The target was a DUF5753 domain-containing protein from Streptosporangiaceae, possibly a single domain of it.

Target sequence: MSICAHRLACEEETRHQRLAMLRHALQQQGHPSTLVRHRHGRWSLKSGGQTVYCGGADGVYAYITQHGLILVPADDDNLAHAVQRLIDGHLR

Starting nanobody, numbered sequentially like the target: QVQLVESGGGLVQAEGSLRLSCLVSGDVFFFLFAGWYRQAPGKQREFVARILYDDSTKYADSVRGRFTISKDNSKKTLYLQMGSLQPEDTAVYYCRLSSYYDYWGQGTQVTVSS

A model of the two together, with the target as the first chain:
Amino acid sequence: MSICAHRLACEEETRHQRLAMLRHALQQQGHPSTLVRHRHGRWSLKSGGQTVYCGGADGVYAYITQHGLILVPADDDNLAHAVQRLIDGHLR
Amino acid sequence: QVQLVESGGGLVQAEGSLRLSCLVSGDVFFFLFAGWYRQAPGKQREFVARILYDDSTKYADSVRGRFTISKDNSKKTLYLQMGSLQPEDTAVYYCRLSSYYDYWGQGTQVTVSS
């Protein structure tokens, strides 16, 4: 279905797309990563032994780690910064 | 591990006021997004208000000027102050917290009589 039936479903698709953007950017830098869909529709991105989520709602999204730290806003302007932090391992 | 419990709902006359509270229990490092949603019978759950970690706020057009969202980090509590209530505000109100995971409360009923 090309249009979300409910606002909440659109939010989950947005979070998924923001992680897909990050995966693509990592791939362009030669860093493998994998999108993983969990039970109940939540997505994560695994890269270099780290797990990244997209948190947020209503147009306000951020990449966060499995430890709850805010990496950066999950948008085009901050994508290169997110990639650099993952490559450098500063998520620890 | 994180649970959200709403309180403060009830029956109120039109033009009246209520203050809703959402208590957050469990180990929570950080609120990225905290908000209130509502669902009237037979309708989809709709956005009411949200507050971010930097205290910026946003409101649905239908409640702007009448409702105020706030938080108290030391008490791990989210608030919705509702004023100038109208029968159209009748709904179950839910709090939401988004950080590492996306959490919802059970809801509290607000009924506004004419």
């Amino acid at each position: 279905m090309s249009i979300c039936a409910h606002r909440l479903a659109c939010e989950e698709e947005t979070r998924h797309q923001r992680l897909a953007m990050l995966r693509h950017a990592l791939q362009q830098q030669g860093h493998p990563s994998t999108l993983v869909r969990h039970r109940h529709g939540r997505w994560s991105l695994k890269s270099g032994g780290q797990t990244v989520y997209c948190g947020g709602a209503d147009g306000v999204y951020a990449y966060i780690t499995q430890h709850g730290l805010i990496l950066v806003p999950a948008d085009d302007d901050n994508l290169a910064h997110a990639v650099q932090r993952l490559i450098d391992g500063h998520l620890r | 591990q994180v649970q959200l419990v709403e309180s403060g709902g009830g029956l109120v006359q039109a033009e009246g006021s209520l203050r809703l509270s959402c208590l957050v229990s469990g180990d929570v490092f950080f609120f990225l997004f905290a908000g209130w949603y509502r669902q009237a019978p037979g309708k989809q759950r709709e956005f009411v208000a949200r507050i971010l970690y930097d205290d910026s706020t946003k409101y649905a057009d239908s409640v702007r000027g009448r409702f105020t969202i706030s938080k108290d980090n030391s008490k791990k509590t989210l608030y919705l102050q509702m004023g100038s209530l109208q029968p159209e505000d009748t709904a179950v109100y839910y709090c939401r917290l988004s950080s590492y995971y996306d959490y919802w409360g059970q809801g509290t009923q607000v009924t506004v009589s004419s």

All the structures and binding outcomes here were predicted by computation, and none rested on a measurement.

The first variant, L32R+R96E, was less likely to bind, by the model, and could not be placed reliably. The binder's L32, in CDR1, had rested on target G55, G56 and A62, while R96, in CDR3, had paired with target E11 despite lying near R15. Either charging a nonpolar contact or reversing that pairing could have hurt. The starting design remained the parent sequence.

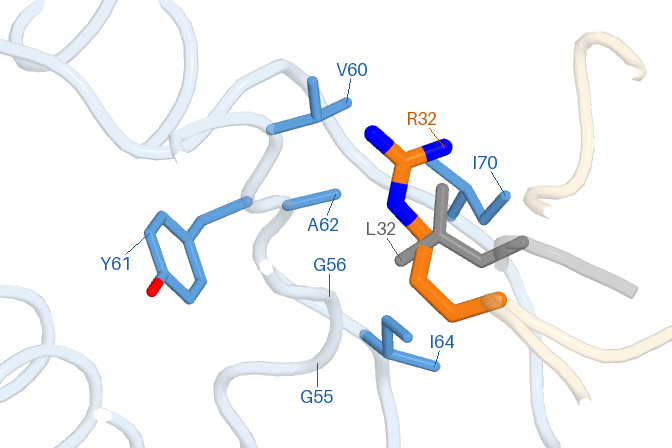
L32R beside target G55, G56 and A62, with the old side chain gray, the new one orange and target residues blue. Each close-up shows one of several predicted models, with close polar atoms joined by dashes; the text goes by what most predictions agree on, which may be fewer bonds.

With L32G+S99G+Y100M, the predicted chance of binding stayed about level. Binder position 32 lost its packing and G99 only grazed the target, but M100 kept contact with target Y53 and Q66 and formed a backbone hydrogen bond to R42. Gains may have offset losses. The mutations were not kept.

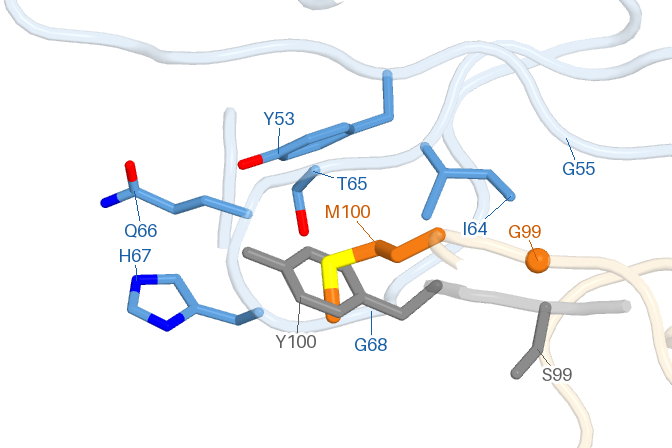
Y100M and S99G near target Y53, G55, I64 and Q66.

F30Y+Y101W was about as likely to bind as the parent sequence, by the model, and was also set aside. The binder's CDR1 ring at 30 traded target I70 for G68, while W101 lay against target R42 as the tyrosine had. Both sites seemed to tolerate a different aromatic residue.

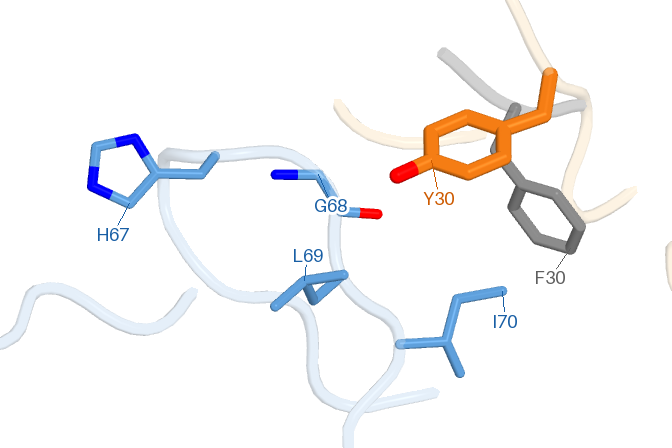
F30Y near target G68 and I70.

The model rated R50F+S98L less likely to bind and found no dependable pose. The binder's R50, in CDR2, had only brushed target V60, but S98 had sat against target G56 and hydrogen-bonded to its backbone. Leucine has no hydroxyl for that bond and may have been too bulky, though R50F could also have contributed.

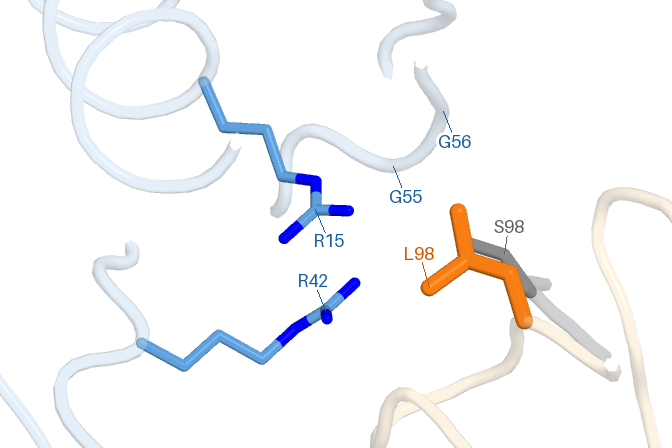
S98L near target G55 and G56.

Y100L+D102E, both in CDR3, was more likely to bind, by the model, and became the parent sequence. L100 kept the tyrosine's contacts with target Y53 and I64, gave up T65 and Q66, and made a backbone hydrogen bond to R42. The longer E102 preserved the salt bridge to target R15.

The pose also shifted. Binder F33 reached target V60, framework Y37 hydrogen-bonded to target D58, and binder R96 left both E11 and the like-charged R15, while S98 lost its hydrogen bond. The gain may have come from this reseating as a whole.

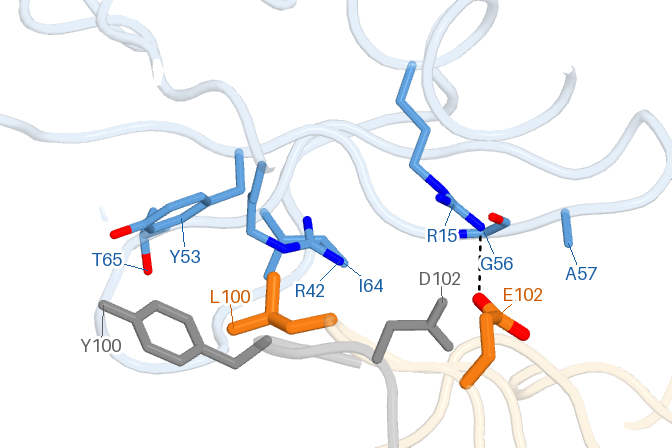
Y100L and D102E among target R15, R42, Y53 and I64.

Next, L32E+E102K came out far less likely to bind, with no trustworthy pose in the model. Binder L32 had been resting on target V60, Y61 and A62, where a carboxylate would probably be costly to bury. Lysine at 102 would have faced target R15 with a like charge. Either could explain the drop.

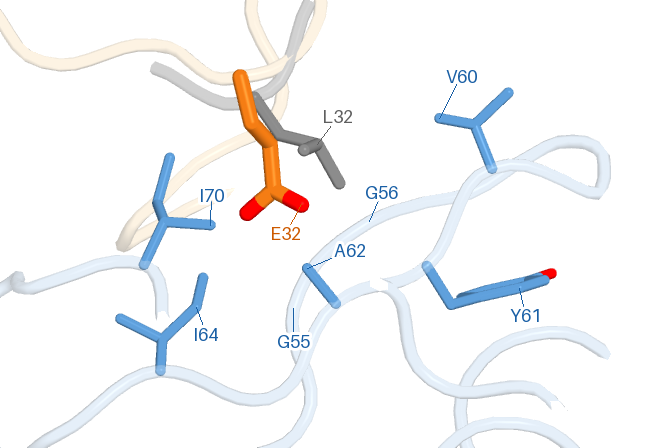
L32E near target V60, Y61 and A62, with the variant laid onto the parent's pose.

S98A alone made the binder less likely to bind, by the model. Serine had only skimmed target G56 and A57, whereas alanine settled against G56 and the pose moved. Binder F30 lost target I64 and G68, L32 lost A62, and R96 returned to E11 and R15. One closer contact apparently did not repay the disturbance, so serine stayed.

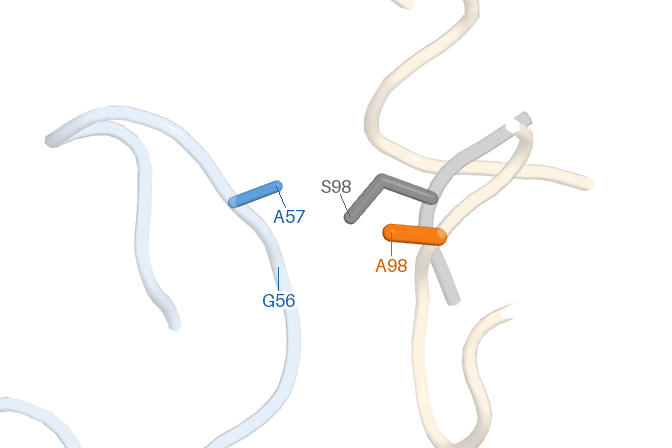
S98A beside target G56 and A57.

After F33S, the model judged the nanobody much less likely to bind and could not settle on a pose. This CDR1 phenylalanine had covered target A57 and V60. A small polar serine presumably left that nonpolar surface uncovered, and with no other mutation present, the loss could be traced to this position.

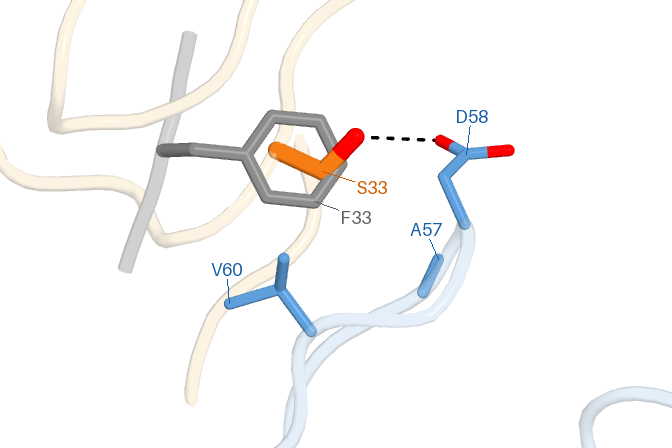
F33S near target A57, D58 and V60.

L32V was more likely to bind, by the model, and became the parent sequence. Valine kept the leucine's contacts with target V60, Y61 and A62 and added G55 and G56. Glycines leave the backbone exposed, and the shorter, beta-branched side chain probably fitted more closely against this shallow surface.

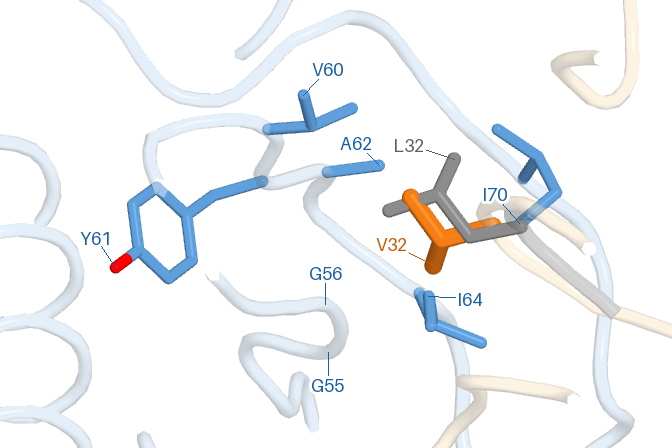
L32V against target G55, G56, V60, Y61 and A62.

For F30W+F33N, the prediction was a binder far less likely to bind. W30 retained target I64 and G68 but lost I70. N33 hydrogen-bonded to the backbone of target A57, yet both it and binder V32 lost target V60. Binder R96 also gave up a salt bridge to target D58, and S99 its backbone bond to G56. As with F33S, losing the ring was a plausible cause, although W30 may have contributed.

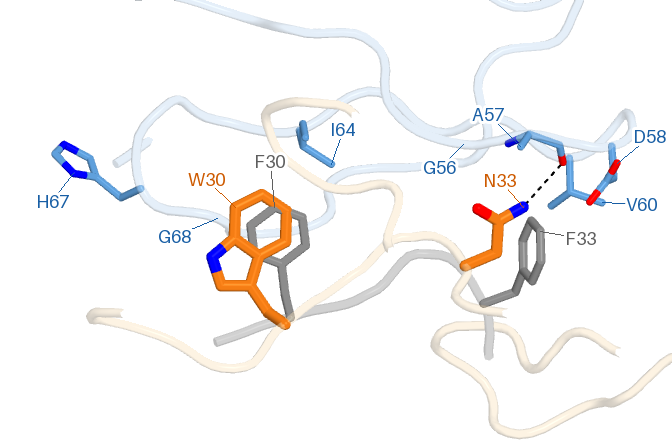
F33N and F30W near target A57, V60, I64 and G68.

The model found K58D+S99Y more likely to bind, and both mutations entered the parent sequence. Binder position 58, in CDR2, made no lasting contact as either residue. Y99 kept the backbone-to-backbone hydrogen bond with target G56, spread across I64, G68 and I70, and added a hydrogen bond to the G68 backbone. Tyrosine's broad ring and polar tip made it the likelier source of the gain, though it was not tested alone.

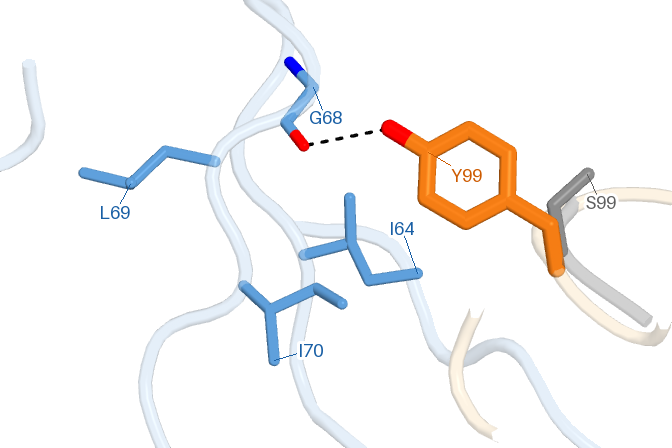
S99Y beside target I64, G68 and I70.

Y99I+E102D was less likely to bind, by the model. I99 held the backbone bond to target G56 but lost the tyrosine's contacts with I64, G68 and I70. D102 no longer formed a salt bridge with target R15. Aspartate had managed that bridge in the starting pose, so it was perhaps too short only in the shifted one.

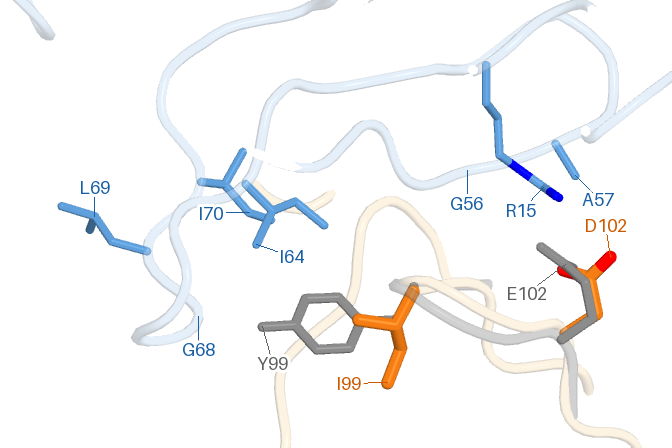
Y99I and E102D near target R15, G56, I64, G68 and I70.

F30V+V32I+Y53N emerged from the model as more likely to bind and became the parent sequence. Binder I32 kept target G55, V60 and A62, and exchanged G56 and Y61 for I64. Binder F30 had by then lost steady contact, and both V30 and the CDR2 residue N53 only grazed target I70, which the binder's Y53 had leaned on. Isoleucine's extra reach may have helped, but the three mutations were not separated.

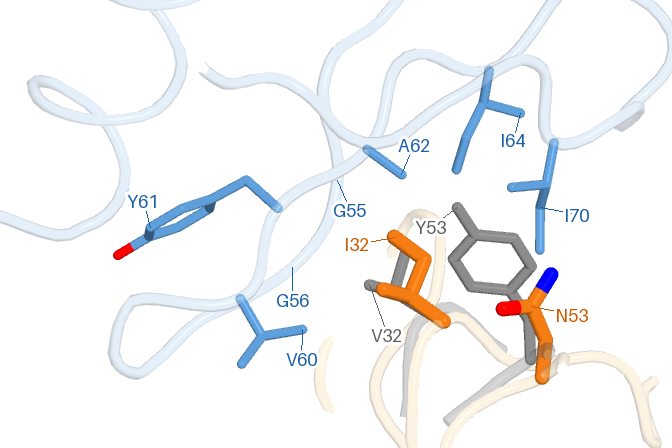
V32I and Y53N near target G55, V60, A62, I64 and I70.

With R50G+L52V, the nanobody was far less likely to bind, by the model, and took a different pose. Both CDR2 residues had pressed against target V60. Now G50 made no stable contact, and V52 lay over at target Y53 and Q66. Shortening both side chains probably removed support that had held the binder around V60.

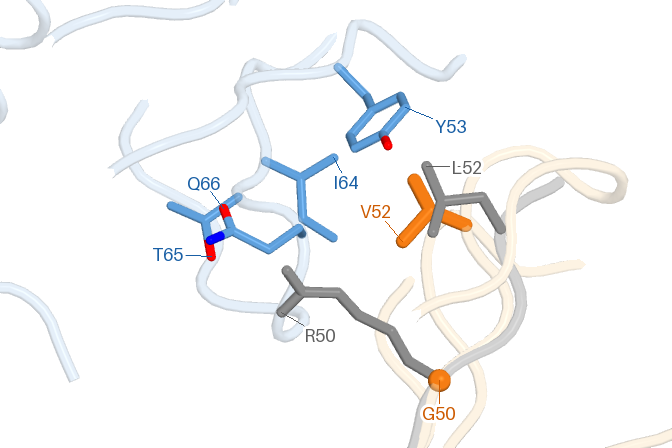
L52V and R50G near target Y53 and Q66, with the parent laid onto the variant's pose.

F33L+Y99L was predicted to be much less likely to bind. L33 kept target V60 but lost A57. L99 still met target I64 and I70, but lost the hydrogen bonds to G56 and G68. Binder I32 slipped off target I64, and R96 again approached E11 and R15. Hydrophobicity alone seemed insufficient to replace the two rings.

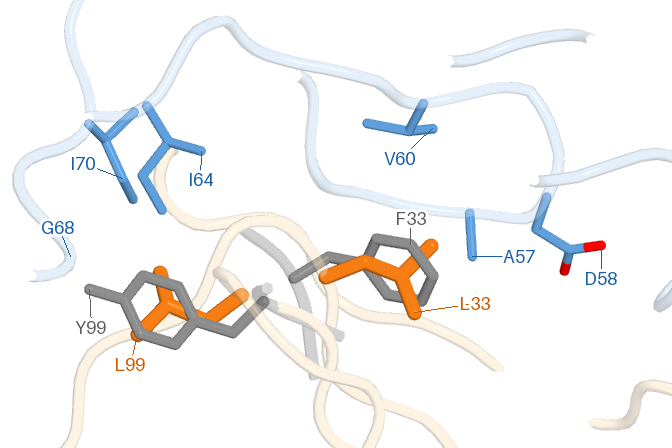
Y99L and F33L near target A57, V60, I64, G68 and I70.

By the model, Y99M+L100W was less likely to bind. W100 kept the leucine's contacts and added target T65 and Q66, while M99 touched G68 and I70 but lost I64 and both hydrogen bonds. The extra surface at 100 apparently did not make up for the missing tyrosine, or was itself unhelpful.

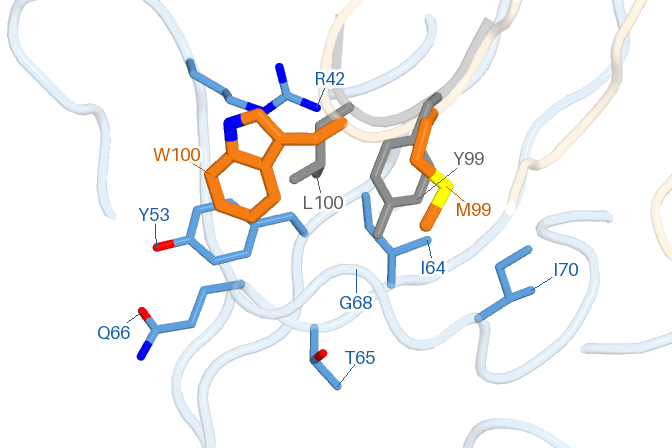
L100W and Y99M among target R42, Y53, I64, Q66, G68 and I70.

The single mutation I32Q left the binder far less likely to bind, by the model. Glutamine still lay against target G56, V60, Y61 and A62, though it lost G55 and I64. So the side chain could fit, but its amide probably paid to shed water on a surface offering little in return.

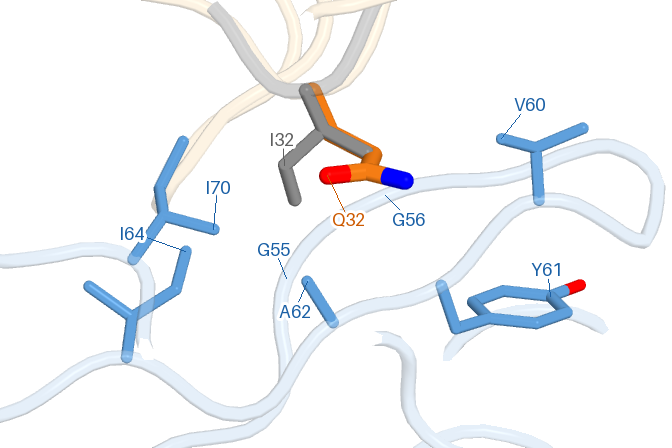
I32Q against target G55, G56, V60, A62 and I64.

The best design was therefore the parent sequence established by F30V+V32I+Y53N. Relative to the start, it carried F30V+L32I+Y53N+K58D+S99Y+Y100L+D102E. By the model, it was far more likely to bind, and its interface was confidently predicted.

Final sequence: QVQLVESGGGLVQAEGSLRLSCLVSGDVFVFIFAGWYRQAPGKQREFVARILNDDSTDYADSVRGRFTISKDNSKKTLYLQMGSLQPEDTAVYYCRLSYLYEYWGQGTQVTVSS

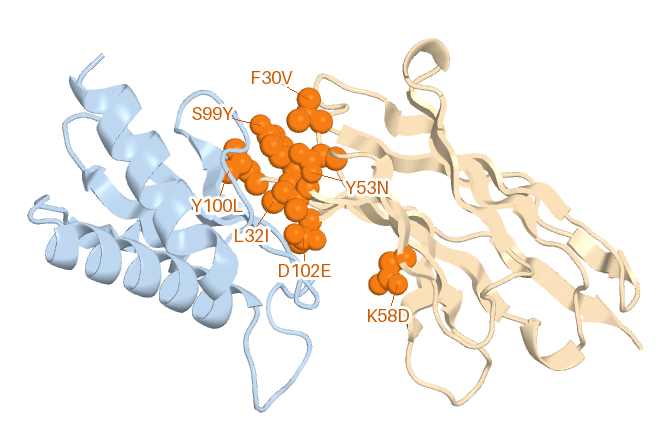
The whole final complex, with the target pale blue, the binder pale orange and side chains differing from the start as orange spheres.

Overall, the predictions favored close nonpolar cover of the target's G55, A57, V60, A62 and I64. That meant a beta-branched hydrophobic residue at binder position 32 and phenylalanine at 33, with R50 and L52 supporting them around target V60. In CDR3, they favored tyrosine at 99, spanning target I64, G68 and I70 and hydrogen-bonding to the backbone at G56 and G68. They also favored serine at 98 and leucine at 100, the latter against target Y53 and I64.

Around that core, the favored design paired binder E102 with target R15, and binder R96 and Y37 with target D58. Binder positions 30, 53 and 58 ended with little direct contact. The predictions argued against polar or charged side chains at 32, losing the ring at 33 or 99, shortening 50 and 52 together, and shortening or reversing the acid at 102, although many of these changes were tested only alongside others.